The target was the ATP synthase epsilon chain from Desulfurobacteriaceae: MAGKGIPAEMKLQLASATGKHYELTVKEVYVETDDGDLGVLPGHQPEFYRISAGFVSCRTADGEEVRKLVYNGFVQVEPDVVRIGVQEIYEPGEVDVEAVEREVAELKELLTSLGEEEEARRAEVEAEIARKEKLIRKAR

The starting design was a 78-residue minibinder: MKVDLDLSGMSEEEAYDVIEEEIENLAEEYPDDKVFVIKVKYKDLLYQVFVLVYKDEDGEEKYTLLVENGGSIYFEIR

Predicted starting complex, target first:
């Protein structure tokens, strides 16, 4: 049992499909998930949640505060690490909201062109619209 | 709409094997990338498969997968 006590610190590993990677030693991570807001301290039980869009915040061991907005992925919690894999990571204020609004409008137009028999495609488009609308709300 | 993999007609075990092979190929082709998103058609449903590549405490490469169709879903660690 040597070394079995609750760790004083943990890692935050955050990565995007667009090639952004962050690894930080942190005392605490806060994550907004589809199932509610999550505060993680070292020793937290394993958990797994979907993220449509939400903020990830932490305080590093050096006392620096870090805040990112993440889009479309998940958080995996283990006692010594929080892993977040997402489609995209933004700095606060980095989202081009007007561009995302145009993407939503295009998706809504696509949705009107899909027939009733294209249920799977319609569901995918509806989910993408919902995720992008959440991103807009978070970014404003 | 573009689907990366059409696995219709397979058993779930077979479909999972094909997804794992694609992940391995992507990780080999793009060794610096940590996240992949694969679109999969299976039994008339469209799925997104999110893949997070990481190293465990022993230095072994692992994958965490999220498989989702429109809001339902599922995960696994390899």
């Amino acid at each position: 049992m040597a070394g079995k006590g609750i760790p004083a610190e943990m890692k935050l590993q955050l990565a995007s499909a667009t090639g952004k990677h962050y690894e930080l030693t942190v005392k605490e991570v806060y994550v907004e998930t589809d199932d509610g807001d999550l505060g993680v301290l070292p020793g937290h039980q394993p958990e797994f949640y979907r993220i449509s869009a939400g903020f990830v915040s932490c305080r590093t061991a050096d006392g620096e505060e870090v805040r990112k907005l993440v889009y479309n992925g998940f958080v995996q919690v283990e006692p010594d690490v929080v892993r977040i894999g997402v489609q995209e990571i933004y700095e606060p204020g980095e989202v081009d909201v007007e561009a995302v609004e145009r993407e939503v409008a295009e998706l809504k137009e696509l949705l009107t062109s899909l027939g009733e028999e294209e249920e799977a495609r319609r569901a995918e488009v509806e989910a993408e619209i919902a995720r992008k609308e959440k991103l807009i709300r978070k970014a404003r | 709409m573009k689907v990366d993999l059409d696995l219709s007609g397979m058993s779930e075990e077979e479909a999972y094997d094909v997804i794992e092979e694609e992940i391995e190929n992507l990780a080999e082709e793009y060794p610096d990338d940590k996240v992949f998103v694969i679109k999969v058609k299976y039994k008339d449903l469209l799925y997104q498969v999110f893949v997070l590549v990481y190293k465990d405490e022993d230095g072994e490469e692992k994958y965490t997968l999220l498989v989702e169709n429109g809001g339902s879903i599922y995960f696994e660690i390899r």

The site lay mainly on the target's strands, where the aromatic rings of Phe48 and Phe74 adjoined a patch of small residues comprising Ala15, Ser16, Gly85 and the loop residue Ala17. The target also offered polar partners in Arg50, Asn72, Gln76 and Arg83, and a helix bearing Ala120, Arg121 and Glu124. The binder met this surface with four strands.

All structures and outcomes here were computed predictions, not laboratory measurements. Each mutant was made from, and compared with, the best design so far, called the baseline.

## Mutant 1

Val35→Phe + Leu66→Ala appeared to help predicted binding greatly. On the binder's first strand, Phe35 kept valine's contacts with target Ala15, Ser16, Ala17 and Gly85 and also reached Phe74 and Val86, plausibly filling space over the small residues. On the third strand, Ala66 gave up leucine's contact with target Arg50, which now hydrogen-bonded to the backbone of binder Gly70. Binder Gln48 and Met1 gained hydrogen bonds to target Asn72 and Ala17, respectively. Both mutations were kept, their separate contributions unknown.

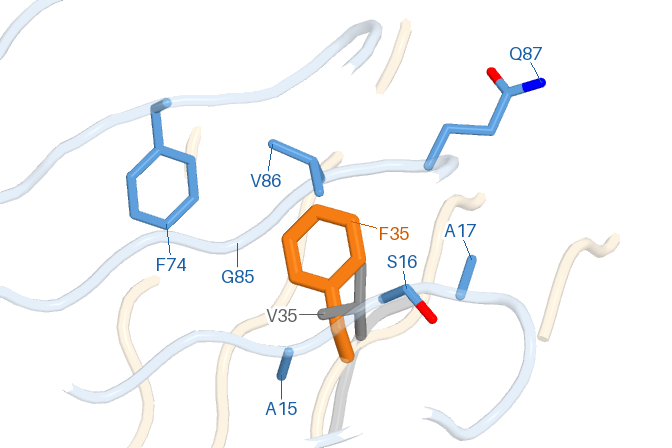
Val35→Phe, with the old side chain in gray, the new in orange, and target residues including Ala15, Phe74 and Val86 in blue. Only one of the repeated predictions is pictured each time, with dashes for its possible hydrogen bonds; a bond that most other predictions lack is treated as absent in the text.

## Mutant 2

The predicted effect of Tyr42→His + Thr64→Ile on binding was detrimental. Binder position 42 had no stable target contact in either form. On the third strand, Ile64 lost threonine's hydrogen bond to target Gln76 but added contact with Arg83. The backbone hydrogen bonds from binder Met1 and Gly70 also disappeared. These changes did not single out a cause, and the baseline stood.

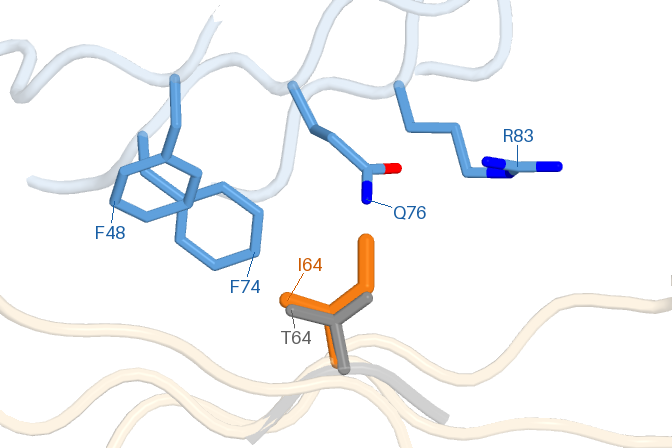
Thr64→Ile beside target Phe74, Gln76 and Arg83.

## Mutant 3

For Phe35→Ile + Glu68→Tyr, the computed consequence for complex formation was a large loss. The binder could no longer be placed reliably, so no new contacts could be read. The pair removed both the ring lying against target Ala15 to Ala17 and the third strand's salt bridge to target Arg50. Either loss might have mattered, and neither mutation was kept.

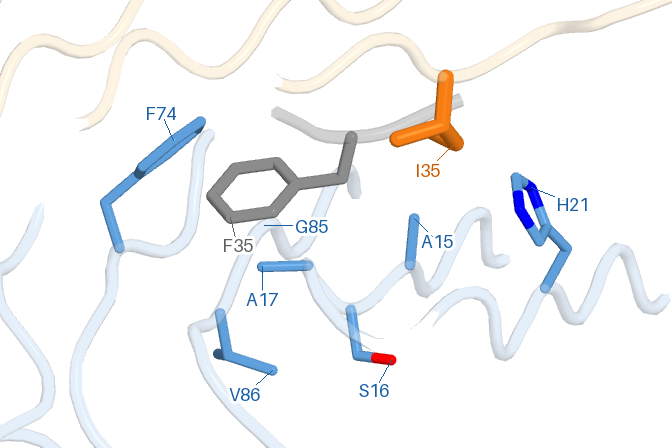
Phe35→Ile with target Ala15, Ser16, Ala17 and Phe74.

## Mutant 4

The binder bearing Leu46→Lys + Phe50→Ser was predicted to hold the target far less well than the baseline. Both positions lay on its second strand. Leu46 had rested against target Arg121 and Glu124, whereas lysine put a positive charge near that arginine. Ser50 kept contact with target Phe74 but no longer reached Asn72 or Gly73, and binder Gln48 and Gly70 lost their hydrogen bonds. Repulsion and reduced packing were both plausible causes, and the pair was discarded.

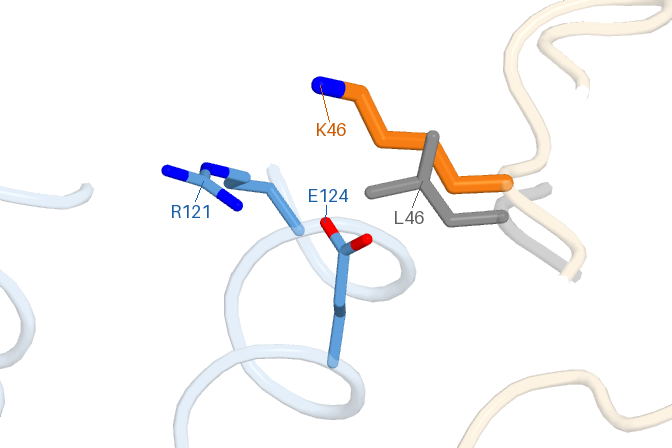
Leu46→Lys beside target Arg121 and Glu124.

## Mutant 5

Phe35→His + Leu52→Tyr was expected to leave the binder much less able to bind. No dependable arrangement of the complex emerged. Histidine offered a smaller, more polar ring at position 35, while tyrosine added bulk where second-strand Leu52 had met target Phe74 and Arg83. Poorer nonpolar contact or crowding might have been responsible. The baseline was retained.

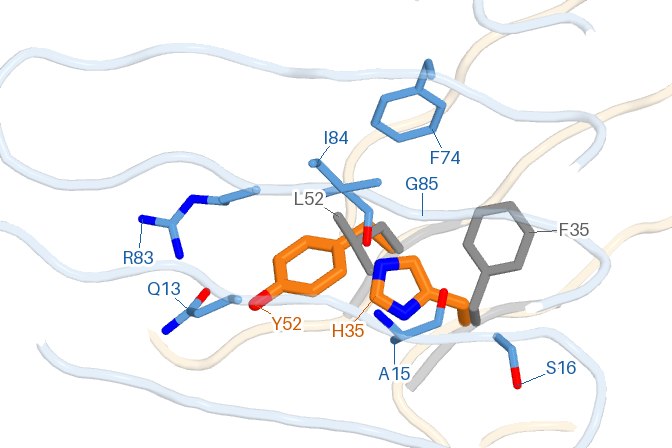
Phe35→His + Leu52→Tyr laid onto the earlier design's pose, near target Ala15, Phe74, Arg83 and Gly85.

## Mutant 6

Carrying Met1→Phe + Ile73→Leu, the binder underperformed the baseline in modelled binding. Its first residue exchanged a backbone hydrogen bond with target Ala17 for contact with Glu124. On the fourth strand, Leu73 still touched target Arg50 but shifted from Phe48 to Tyr49, illustrating how branching can redirect a side chain of unchanged size. Either shift could have been costly, and both mutations were dropped.

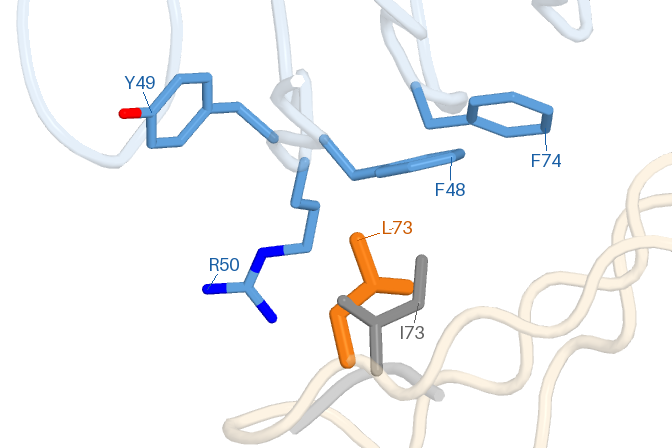
Ile73→Leu beside target Phe48, Tyr49 and Arg50.

## Mutant 7

Leu45→Gln + Phe75→Tyr seemed to help binding in the prediction. Second-strand position 45 only grazed target Ala120 before and after, and fourth-strand Tyr75 lay against target Phe48 as phenylalanine had. Binder Met1 even lost its hydrogen bond to target Ala17. The contacts therefore did not explain the gain, although more polar side chains may have suited partly exposed positions. Both mutations entered the baseline.

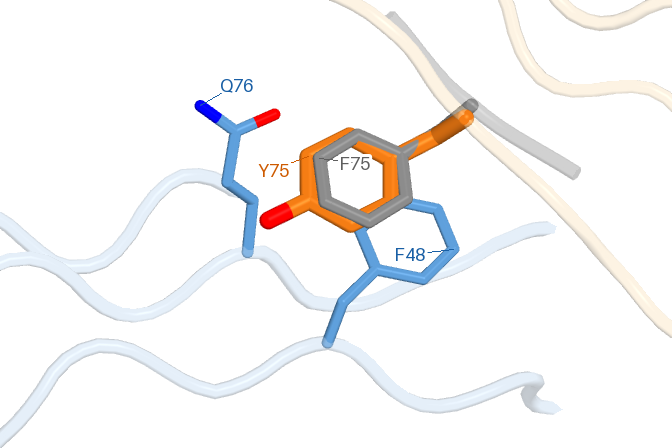
Phe75→Tyr beside target Phe48 and Gln76.

## Mutant 8

The effect of Phe35→Trp + Ala66→Ile on computed binding was strongly detrimental. Binder Trp35 gained contact with target Gly73 and a hydrogen bond to the Val86 backbone, but left Ala15. Binder Ile66 touched target Phe48 and Phe74, as alanine had. Elsewhere, binder Gln48 and Phe50 lost their hold on target Asn72, and binder Leu46 on target Glu124. Added bulk at either site may have displaced the second strand, and the pair was rejected.

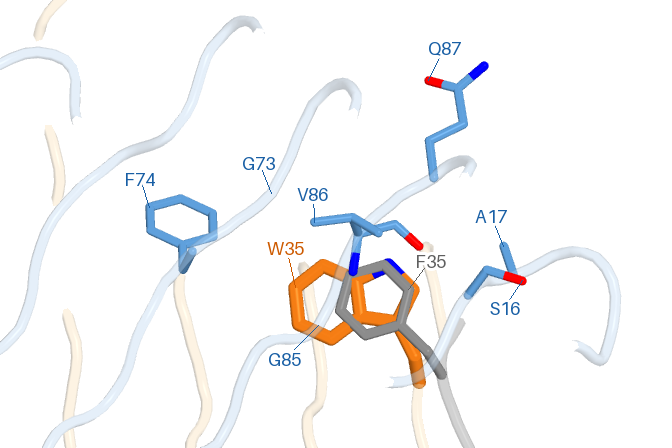
Phe35→Trp among target Gly73, Phe74, Gly85 and Val86.

## Mutant 9

For Val37→Ile + Leu46→Tyr, the predicted result was a gain in complex formation. On the binder's first strand, Val37 had scarcely reached target Ala17, whereas the longer isoleucine settled against both Ala17 and Gln87. Binder Tyr46 kept leucine's partners on the target helix, Ala120, Arg121 and Glu124, perhaps covering them more broadly with its ring. Either change could have helped, and both were carried forward.

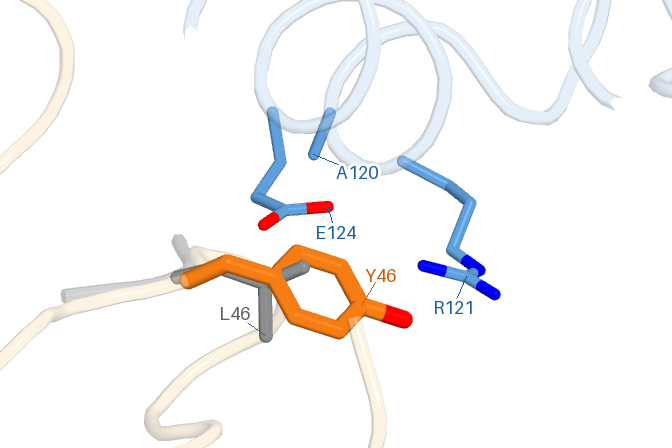
Leu46→Tyr beside target Ala120, Arg121 and Glu124.

## Mutant 10

The binder bearing Tyr46→Gln + Ile77→Leu was modelled as gripping the target less well than the baseline. Its Gln46 retained only target Glu124, losing Ala120 and Arg121. Fourth-strand position 77 stayed marginal to the interface, and binder Tyr54 lost a hydrogen bond to target Gln76. Reduced coverage of the helix was a reasonable, though unisolated, explanation. Neither mutation was kept.

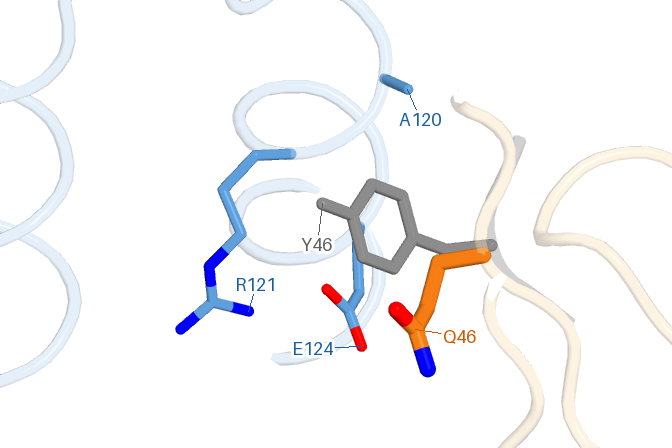
Tyr46→Gln with target Ala120, Arg121 and Glu124.

## Mutant 11

Tyr54→Phe + Thr64→Ile was predicted to leave the binder about as able to bind as before. Each mutation removed a hydroxyl that had hydrogen-bonded to target Gln76. Second-strand Phe54 still leaned on target Arg83, and binder Ile64 on target Phe74 and Gln76. The bonds apparently contributed little, as often happens when water competes for the same groups. The baseline stayed unchanged.

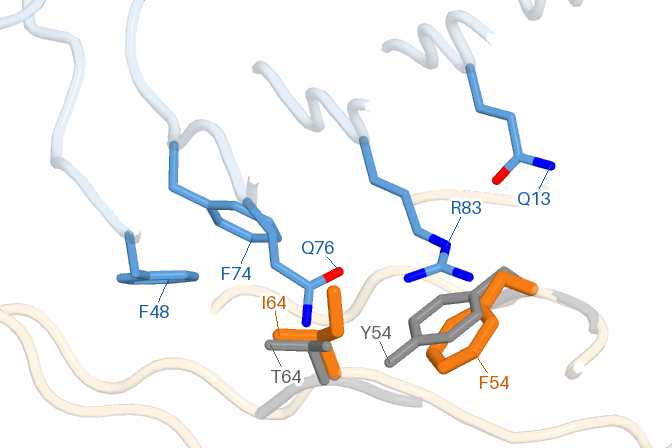
Tyr54→Phe + Thr64→Ile near target Phe74, Gln76 and Arg83.

## Mutant 12

With Asp33→Tyr + Tyr54→Phe, the binder roughly matched the baseline in predicted binding. Its loop residue Asp33 had only brushed target Gly19, whereas tyrosine lay across Ala17, Thr18 and Gly19. Binder Phe54 again kept target Arg83 and lost the bond to Gln76. The extra loop contact brought no evident net benefit, and the pair was not adopted.

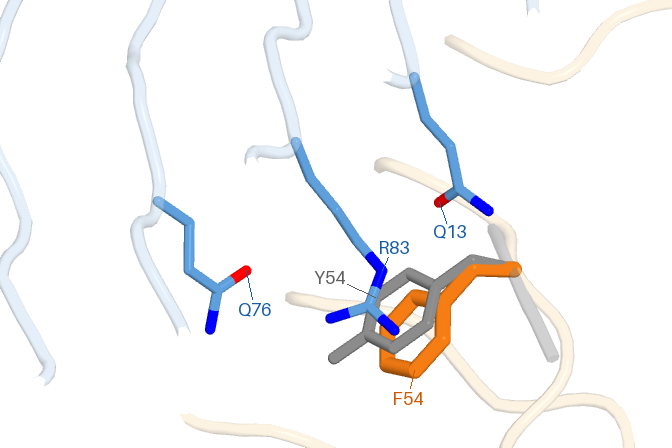
Tyr54→Phe beside target Gln13, Gln76 and Arg83.

## Mutant 13

Phe35→Arg + Ser72→Glu appeared to hurt predicted binding severely. The binder's placement became uncertain, leaving only the old contacts to reason from. Arginine brought a charge to a position that had covered a largely nonpolar patch, a likely penalty. Fourth-strand Ser72 had made only glancing contact with target Arg50, but an effect of the glutamate could not be excluded. Both mutations were discarded.

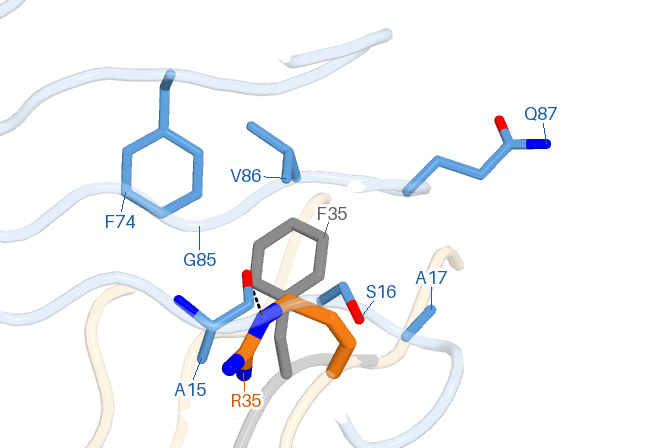
Phe35→Arg with target Ala15, Ala17, Phe74 and Val86.

## Mutant 14

The modelled effect of Asp32→Glu + Tyr54→Phe on binding was essentially neutral. Binder loop position 32 kept its charge and its faint contact with target His21. Binder Phe54 remained against target Arg83 without bonding to Gln76. With so conservative a partner mutation, this strengthened the inference that the hydroxyl was dispensable. The baseline stood.

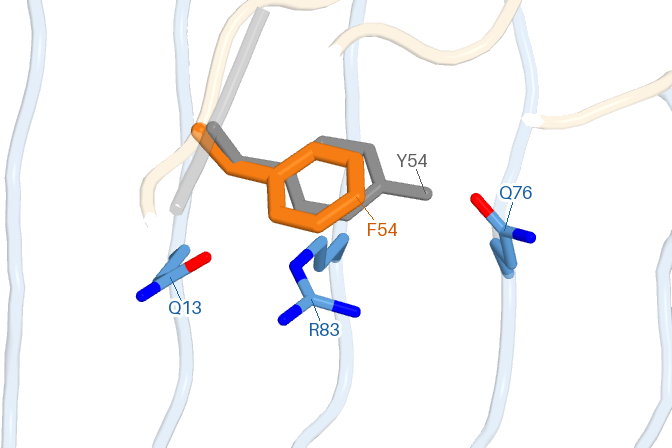
Tyr54→Phe with target Gln13, Gln76 and Arg83.

## Mutant 15

Asp44→Asn + Thr64→Ile made no appreciable difference to predicted complex formation. Binder loop position 44 hardly touched target Ala120, charged or not. Binder Ile64 preserved contact with target Phe74 and Gln76, although the hydrogen bonds from binder positions 54 and 64 both vanished. This tolerance suggested that the loss in mutant 2 arose from Tyr42→His or from the different sequence background. Neither mutation was retained.

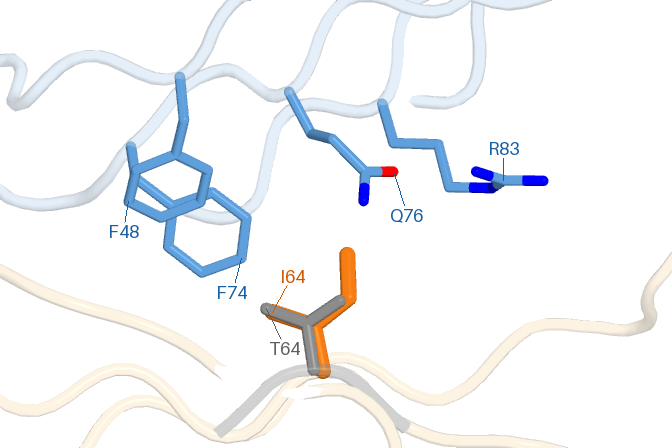
Thr64→Ile among target Phe48, Phe74, Gln76 and Arg83.

## Mutant 16

The binder bearing Phe50→His + Lys55→Ala was expected to bind more weakly than the baseline. Its His50 kept target Asn72 and Phe74 but lost Gly73, and binder Ile37 drew away from target Ala17. Second-strand position 55 only skimmed target Arg83 in either form. As with serine earlier, a smaller, more polar residue at position 50 probably covered the surface less well. The pair was dropped.

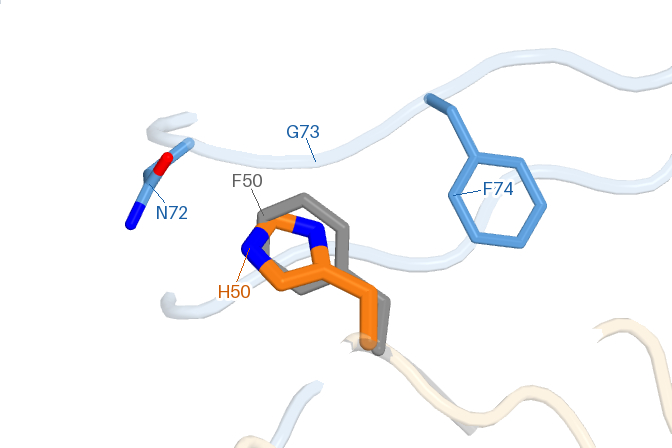
Phe50→His beside target Asn72, Gly73 and Phe74.

## Mutant 17

Asp33→Tyr + Tyr46→Phe left the binder's computed ability to bind about the same. Binder Tyr33 again spread over target Ala17 to Gly19, while binder Phe46 kept tyrosine's contacts with target Ala120, Arg121 and Glu124. The ring at position 46 thus seemed sufficient without its hydroxyl. The baseline was not replaced.

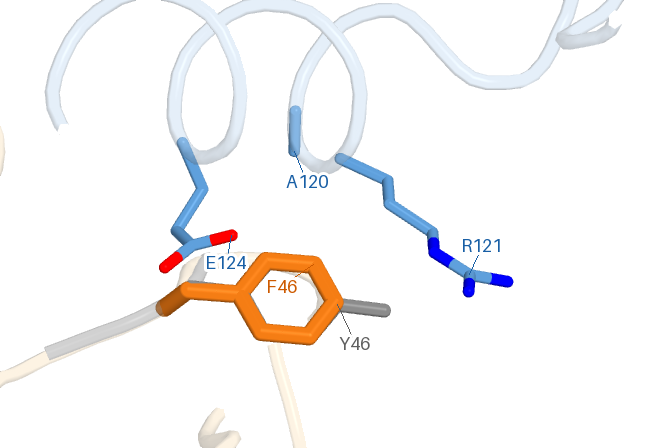
Tyr46→Phe beside target Ala120, Arg121 and Glu124.

## The resulting design

The best design was mutant 9, which carried Val35→Phe + Val37→Ile + Leu45→Gln + Leu46→Tyr + Leu66→Ala + Phe75→Tyr. Its interface was modelled with confidence, and it was predicted to bind far better than the starting design.

Its sequence was: MKVDLDLSGMSEEEAYDVIEEEIENLAEEYPDDKFFIIKVKYKDQYYQVFVLVYKDEDGEEKYTLAVENGGSIYYEIR

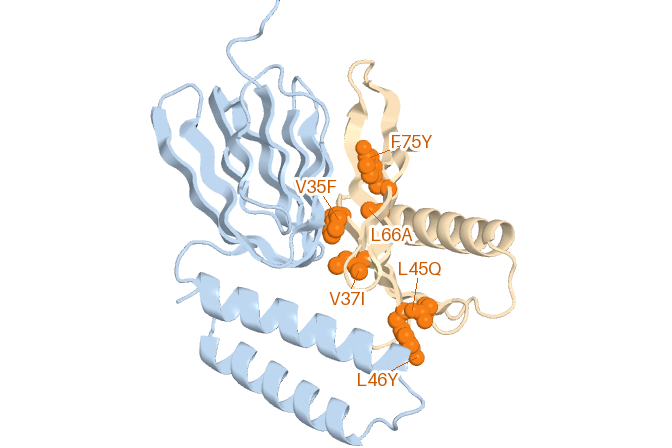
The whole final complex, with the target in pale blue, the binder in pale orange, and side chains that differ from the start as orange spheres.

Against this target, the predictions favored a closely fitted, largely nonpolar sheet. Its central features were phenylalanine at binder position 35, over the target's small-residue patch, and another at 50, over target Asn72 to Phe74. An aromatic ring at binder position 46 suited the target helix. The favored binder also had isoleucine at 37 and 73, leucine at 52, a small alanine at 66 and tyrosine at 75, with Gln48 and Glu68 supplying polar partners for target Asn72 and Arg50. Because mutations came in pairs, these individual preferences remained inferences.

Hydrogen bonds to target Gln76 and extra contact from binder position 33 seemed to matter little. The predictions disfavored designs that replaced binder Phe35 with a smaller, larger or charged residue, made position 50 small or polar, or placed glutamine or a positive charge at position 46, opposite target Arg121.